Scientist: The target is 3-oxoacyl-[acyl-carrier protein] reductase from leotiomyceta.

Target sequence: MASLEGKVIAVTGAASGIGRAVARECASRNARLALADVQRKQLEEFAKELESEGTEVTATVVDVSDSDSVDRWIGATIDHYGRLDGAANIAGIEGDEKVFLITTRSL

Starting nanobody, numbered sequentially along the chain: QVQLVESGGGLVQAGGSLRLSCAASGSISSFSRVGWYRQAPGKQRELVAVINKFGVTDYADSVEGRSTISSDNAKNTVYLQLSSLKPEDTAVYYCNARLYPGLFLDDPEDYWGQGTQVTVSS

In silico complex, binder last:
């Protein structure tokens, strides 16, 4: 499978379920991650786990229904990493769903 | 404790130019971003321009095309060049430096200068 080395991937709903699995898959392909969820404690535990395994990761408590919250998260991600290459919007999804990668240019 | 000191403000006629400086007491390159904000009497503080540690800049619509933000990391200083100044640019200009000390980007640390007055006469 294609490497994500050097890529920054944002993942919503990252603390559990499909979002957590998507984040693990991106990490296994050497992506850097910007994780978001409403569940701060679970998100922190997961992010620390990935960090201990060598993944470069940030965490943010984000309510995806609040556009100001999302905007602040994306801005801080770009300030931290210098780029954002794709996003997986998992928050609020029920059942099986394919991962979407949305490529953006670095700002 | 990081201190930010603004300078370069003053009274200027419309159409004129000013260069504002923000000198940091510590390493400016340790911040995720540095920016200029302004606040006119009776108005909310608003963003003017920012530059992040990767050199990416962003400008408020009101100053785009007539402002330039830049950094000199060796001097720990960020500059804001304003040109074609208008009376509407009259405000106190504040330097802000931001970093994210931990895993969570929700918890930025913000440092603010005391501000420098810019007054544009017609």
């Amino acid at each position: 499978m294609a490497s994500l080395e050097g890529k920054v991937i944002a993942v919503t709903g990252a603390a559990s379920g499909i979002g957590r699995a998507v984040a693990r898959e991106c990490a296994s392909r050497n992506a850097r991650l910007a994780l978001a969820d409403v569940q701060r404690k679970q998100l922190e535990e997961f992010a620390k786990e990935l960090e201990s395994e060598g993944t470069e990761v940030t965490a943010t408590v984000v309510d995806v229904s609040d556009s100001d919250s999302v905007d602040r998260w994306i801005g801080a991600t770009i300030d931290h990493y210098g780029r954002l290459d794709g996003a997986a919007n998992i928050a609020g999804i029920e059942g099986d769903e394919k991962v979407f990668l949305i490529t953006t240019r670095s700002l | 404790q990081v201190q930010l000191v603004e300078s370069g403000g003053g009274l200027v006629q419309a159409g004129g130019s000013l260069r504002l400086s923000c000198a940091a007491s510590g390493s400016i390159s340790s911040f995720s971003r540095v920016g200029w904000y302004r606040q006119a009497p009776g108005k909310q503080r608003e963003l003017v321009a920012v530059i992040n540690k990767f050199g990416v800049t962003d400008y408020a619509d009101s100053v785009e095309g007539r402002s330039t933000i830049s950094s000199d990391n060796a001097k720990n200083t960020v500059y804001l060049q304003l040109s074609s100044l208008k009376p509407e640019d009259t405000a106190v200009y504040y330097c802000n430096a931001r970093l994210y000390p931990g895993l969570f980007l929700d918890d930025p640390e913000d440092y603010w200068g005391q501000g420098t007055q810019v007054t544009v006469s017609s």

Colleague: Every structure and every verdict on binding here comes from prediction, not measurement.

Scientist: The first trial puts F54L in the binder's CDR2 and L103I in its CDR3. What happens?

Colleague: Predicted affinity decreases, so the starting design remains the incumbent, our best so far. F54 rests against target H80, Y81 and G82, whereas leucine only grazes the last two. I103 keeps the backbone hydrogen bond to target A59 and adds contact with E51. Losing the ring seems the likelier cost, though neither substitution is isolated.

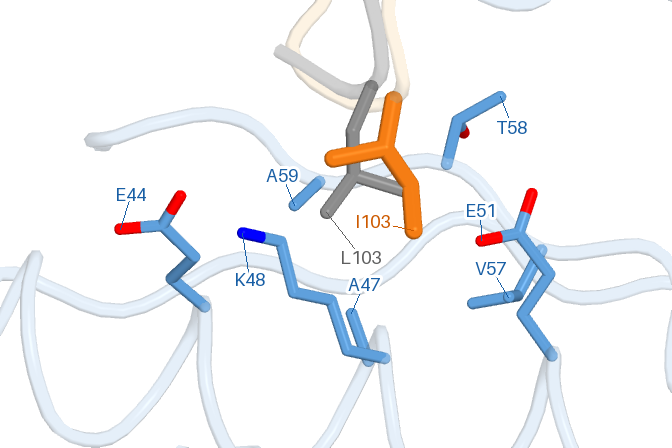
L103I near target A47, E51 and A59, with the old side chain gray, the new one orange and target residues blue. Only one of the repeated predictions is pictured each time, with dashes for its possible hydrogen bonds; the text counts only contacts that most of the models share.

Scientist: What about Y100F with L103W, both in CDR3?

Colleague: Predicted affinity decreases sharply. In the incumbent, Y100 touches target A76, and L103 lies against target A47 and V57. The variant cannot be placed reliably, so its contacts are unknown. Tryptophan may be too bulky between helix and strand, or the tyrosine hydroxyl may matter.

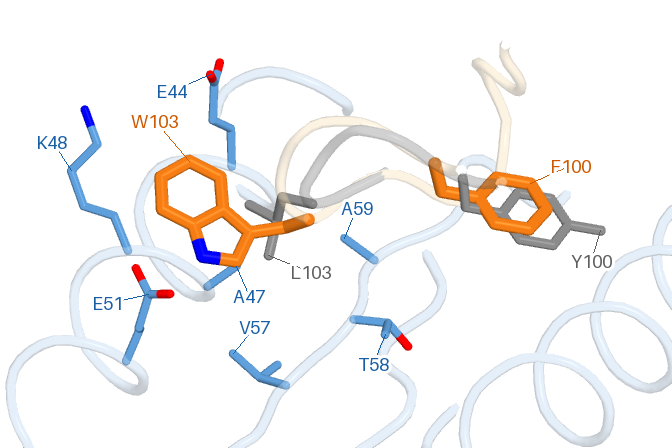
L103W, made with Y100F, and target residues including A47, V57 and A59.

Scientist: And F54L together with L105Q?

Colleague: Again there is a large decrease in predicted affinity, with no dependable pose. Binder L105 normally touches target T58 and A76 while its backbone bonds to A59. Glutamine would bring a polar amide where a hydrocarbon sat, possibly compounding the loss of the ring at 54.

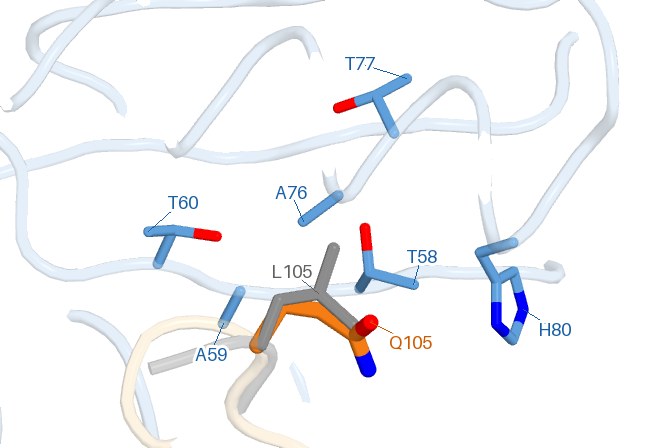
L105Q with target T58, A59 and A76.

Scientist: How do K53R and F54Y fare in CDR2?

Colleague: Predicted affinity is about unchanged, and neither is kept. Binder residue 53 stays at the fringe, near target H80. Y54 retains contact with target Y81 and G82 and hydrogen-bonds to the H80 backbone, while binder N52 bonds to the backbone of target I78. Such bonds may merely replace bonds to water.

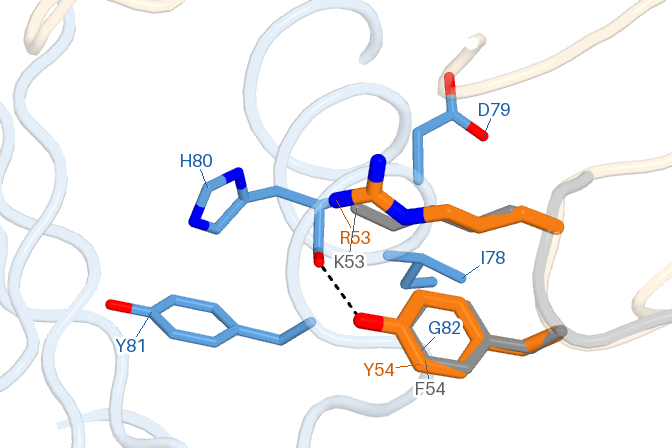
F54Y and K53R beside target I78 through G82.

Scientist: What does L105I do alone?

Colleague: It decreases predicted affinity steeply. No trustworthy pose emerges to show what becomes of leucine's contacts with target T58, A59 and A76. Isoleucine is just as large and similarly hydrophobic, so shape is the likely issue: branching next to the backbone may fit poorly against this target strand.

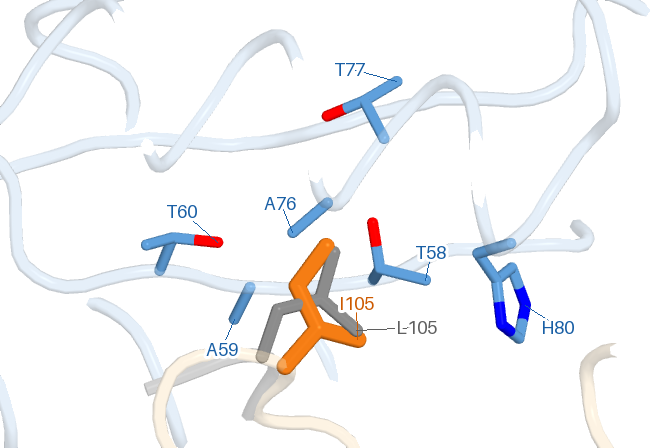
L105I amid target T58, T60, A76 and H80.

Scientist: Next door in CDR3, what about D106E?

Colleague: Predicted affinity holds roughly level, so the incumbent stays. The longer glutamate keeps the salt bridge to target R40 but gives up aspartate's contacts with T60 and V61, including a hydrogen bond to the V61 backbone. Gains elsewhere, such as a bond from binder S32 to target H80, may compensate.

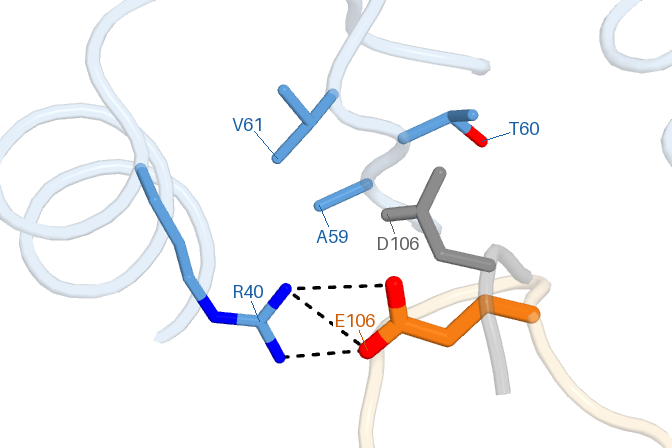
D106E alongside target R40, T60 and V61.

Scientist: What comes of S32N in CDR1?

Colleague: Predicted affinity increases, making this the new incumbent. Serine sat against target D79, while asparagine only brushes D79 and H80. Farther off, binder L103 gains contact with target T58. These small shifts don't really explain the improvement.

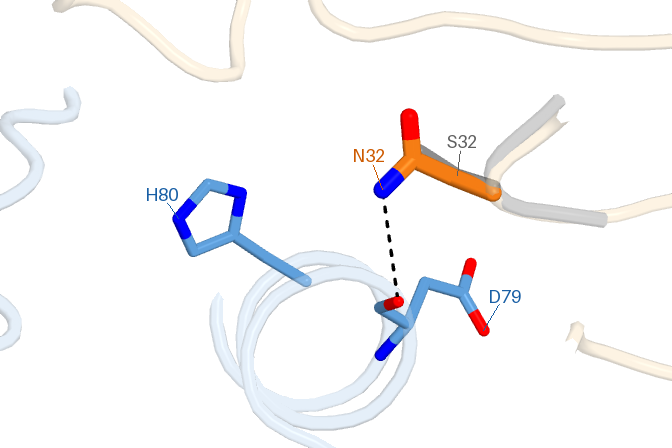
S32N next to target D79 and H80.

Scientist: With N32 in place, the next trial combines F54Y and, in CDR3, F104T.

Colleague: That pair decreases predicted affinity. F104 spans target R40, L43 and E44 on a helix and A59 and V61 on the strand, but little threonine reaches only E44. Binder R33 also loses its salt bridge to target D79. Y54 preserves its contacts and was tolerated earlier, which points toward F104T without proving it.

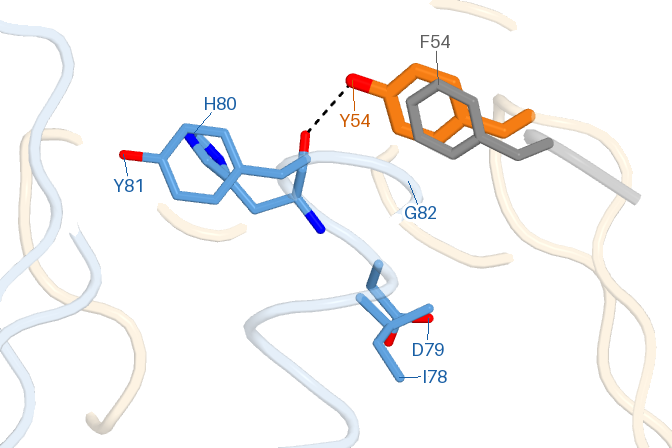
F54Y by target H80, Y81 and G82.

Scientist: How about L103I with D106N?

Colleague: There is no appreciable change in predicted affinity, and the pair is set aside. I103 holds on to target A47, V57 and A59 but sheds E44, K48 and T58. Uncharged N106 trades the salt bridge with target R40 for a hydrogen bond to the V61 backbone, suggesting that charge is dispensable here.

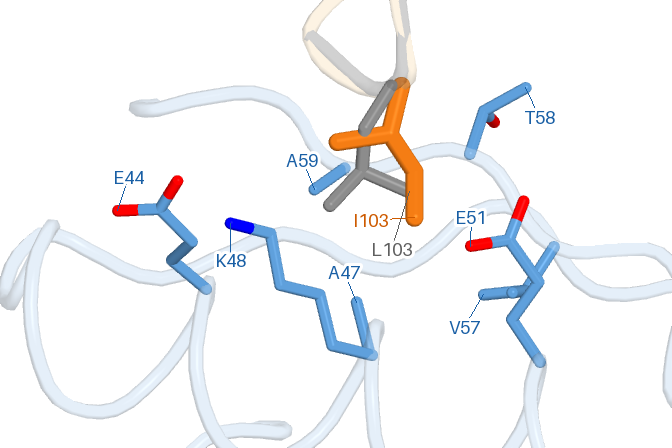
L103I shown with target E44, A47, K48 and V57.

Scientist: And if D106N is paired with F54Y?

Colleague: Predicted affinity stays about the same, as does the choice of incumbent. N106 makes the same trade, and Y54 adds a bond to the backbone of target H80 while keeping phenylalanine's contacts. Either ring appears acceptable, with no evident reward for the hydroxyl.

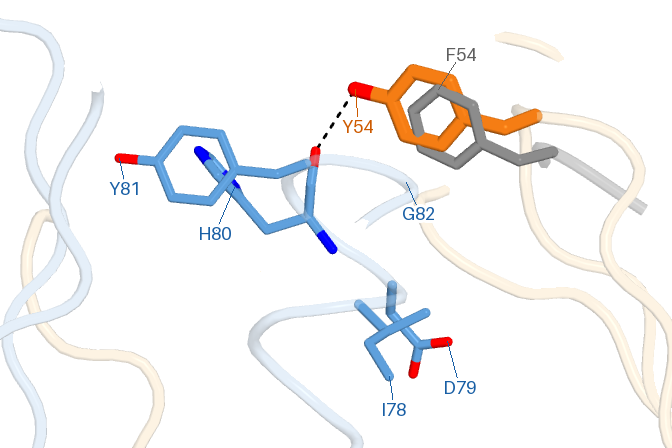
F54Y and the target stretch from I78 to G82.

Scientist: What follows from L103A plus F104M?

Colleague: A large decrease in predicted affinity. Alanine keeps the backbone bond to target A59 but loses leucine's side-chain contacts with helix and strand. Methionine reaches target R40, E44 and A59, yet misses L43 and V61. Backbone pairing apparently needs side chains that fill the surrounding space, though the two substitutions can't be separated.

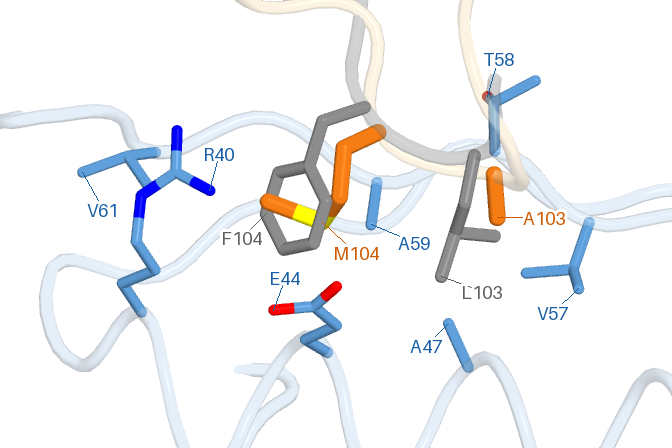
F104M and L103A facing target R40, E44, A47 and A59.

Scientist: Then V56W in CDR2, with L105V?

Colleague: Predicted affinity decreases greatly. Where V56 skimmed target I78, tryptophan leans on it and bonds to the G82 backbone. V105 keeps target T58, A59 and A76, exchanging H80 for T60. The contacts alone don't account for the drop, but valine branches next to the backbone as isoleucine does, so it may share the problem of L105I.

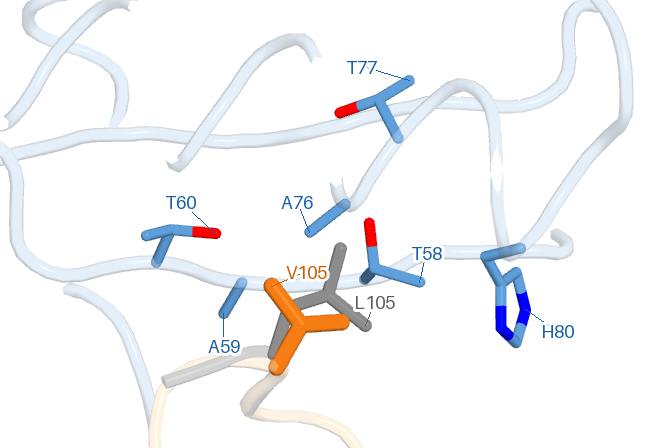
L105V among target T58, T60, A76 and H80.

Scientist: What about N52V in CDR2, with L103I?

Colleague: Here predicted affinity increases, and both join the incumbent. N52 hydrogen-bonded to target D79, whereas valine settles against G82. I103 gains target E51 and drops E44 and T58. Meanwhile, binder N32 bonds to target H80, and binder F54 reaches target R32 and E56. Earlier pairs containing L103I brought no gain, so N52V may be helping the loops resettle, but it isn't tested alone.

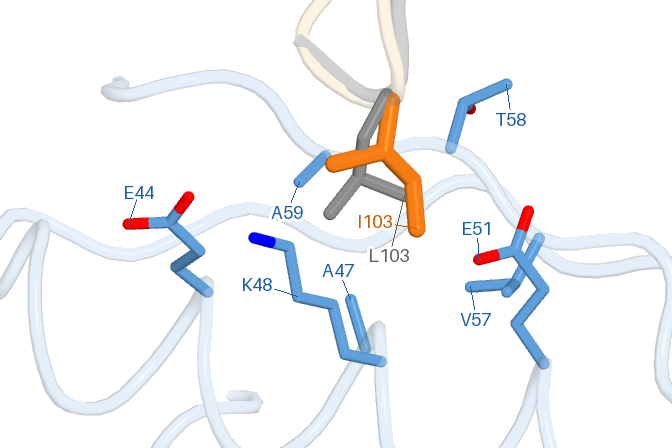
L103I in the vicinity of target A47, K48, E51 and V57.

Scientist: Back in CDR1, what is the effect of N32H?

Colleague: Predicted affinity decreases markedly. Histidine keeps the hydrogen bond to target H80 and also presses against that residue. However, binder V52 loses target G82, binder F54 loses target R32, and binder I103 loses target E51. The larger ring may nudge the other loops out of position.

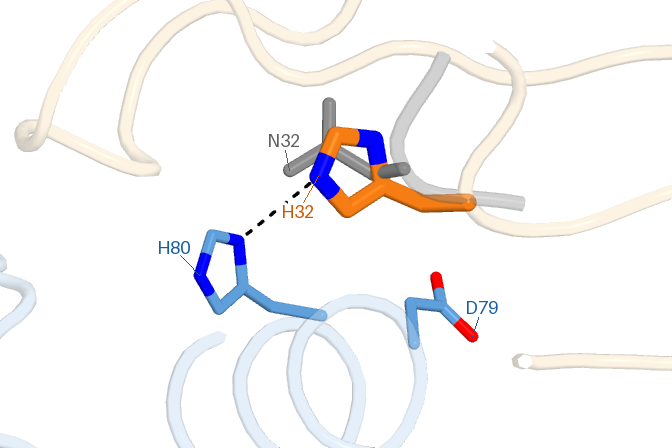
N32H with target D79 and H80.

Scientist: And N32K combined with L105H?

Colleague: This too brings a steep decrease in predicted affinity. Lysine forfeits the bond to target H80 and hardly reaches the surface. H105 retains leucine's partners, target T58, A59, A76 and H80, but a polar ring may suit them less well. Binder V52 and I103 also lose contacts. Either substitution could be responsible.

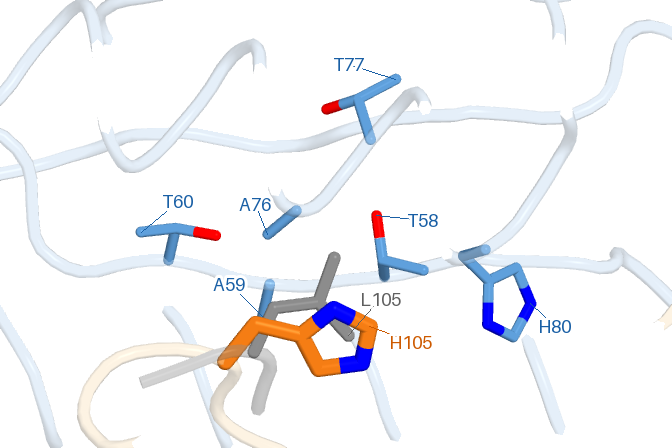
L105H near target T58, A76 and H80.

Scientist: What happens with R33K in CDR1 and D106N?

Colleague: Predicted affinity increases, and both are carried forward. Lysine maintains arginine's salt bridge to target D79. N106 gives up the bridge to target R40 to lie against T60 and V61, bonding to the V61 backbone. That closer fit may help, but earlier pairs containing D106N were neutral, so the gain can't be assigned to either substitution.

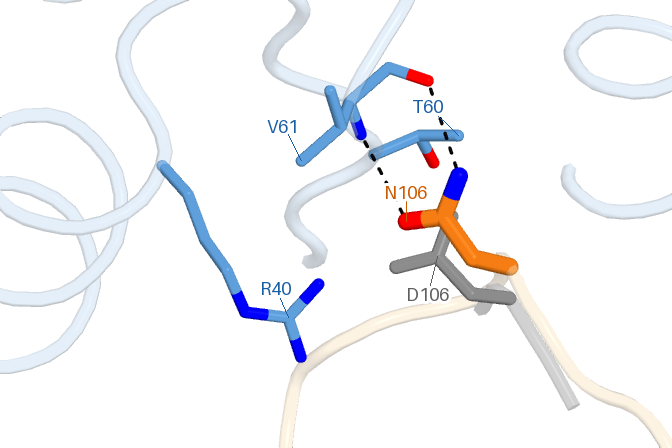
D106N beside target R40, T60 and V61.

Scientist: Which design is best overall?

Colleague: This last incumbent, carrying S32N, R33K, N52V, L103I and D106N. Its modelled interface is confident, and its predicted affinity is far above that of the start.

Final sequence: QVQLVESGGGLVQAGGSLRLSCAASGSISSFNKVGWYRQAPGKQRELVAVIVKFGVTDYADSVEGRSTISSDNAKNTVYLQLSSLKPEDTAVYYCNARLYPGIFLNDPEDYWGQGTQVTVSS

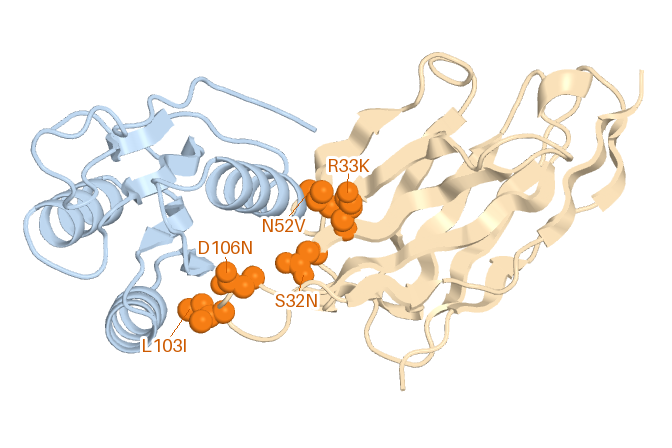
The final complex, with the target pale blue, the binder pale orange and side chains that differ from the start as orange spheres.

Scientist: So what does this target want from a binder?

Colleague: The predictions favor a CDR3 whose backbone, at 103 and 105, pairs with target A59 while hydrophobic side chains cover the strand and neighboring helices. That means leucine or isoleucine at 103, phenylalanine at 104 and specifically leucine at 105. Binder position 106 accepts an acid facing target R40 or an asparagine bonding to the V61 backbone.

Around target D79, they favor positive and polar partners, supplied by binder K33, R98 and Y100. Binder position 32 does best with asparagine, beside target H80, and 54 with an aromatic ring against target H80 and Y81. Valines at binder 52 and 56 cover target G82 and L107 in the best design.

The clearest things to avoid are isoleucine at 105 and histidine at 32. From paired substitutions, the predictions also disfavor valine or polar residues at 105, tiny or very bulky ones at 103, lysine at 32, and loss of the ring at 54 or 104.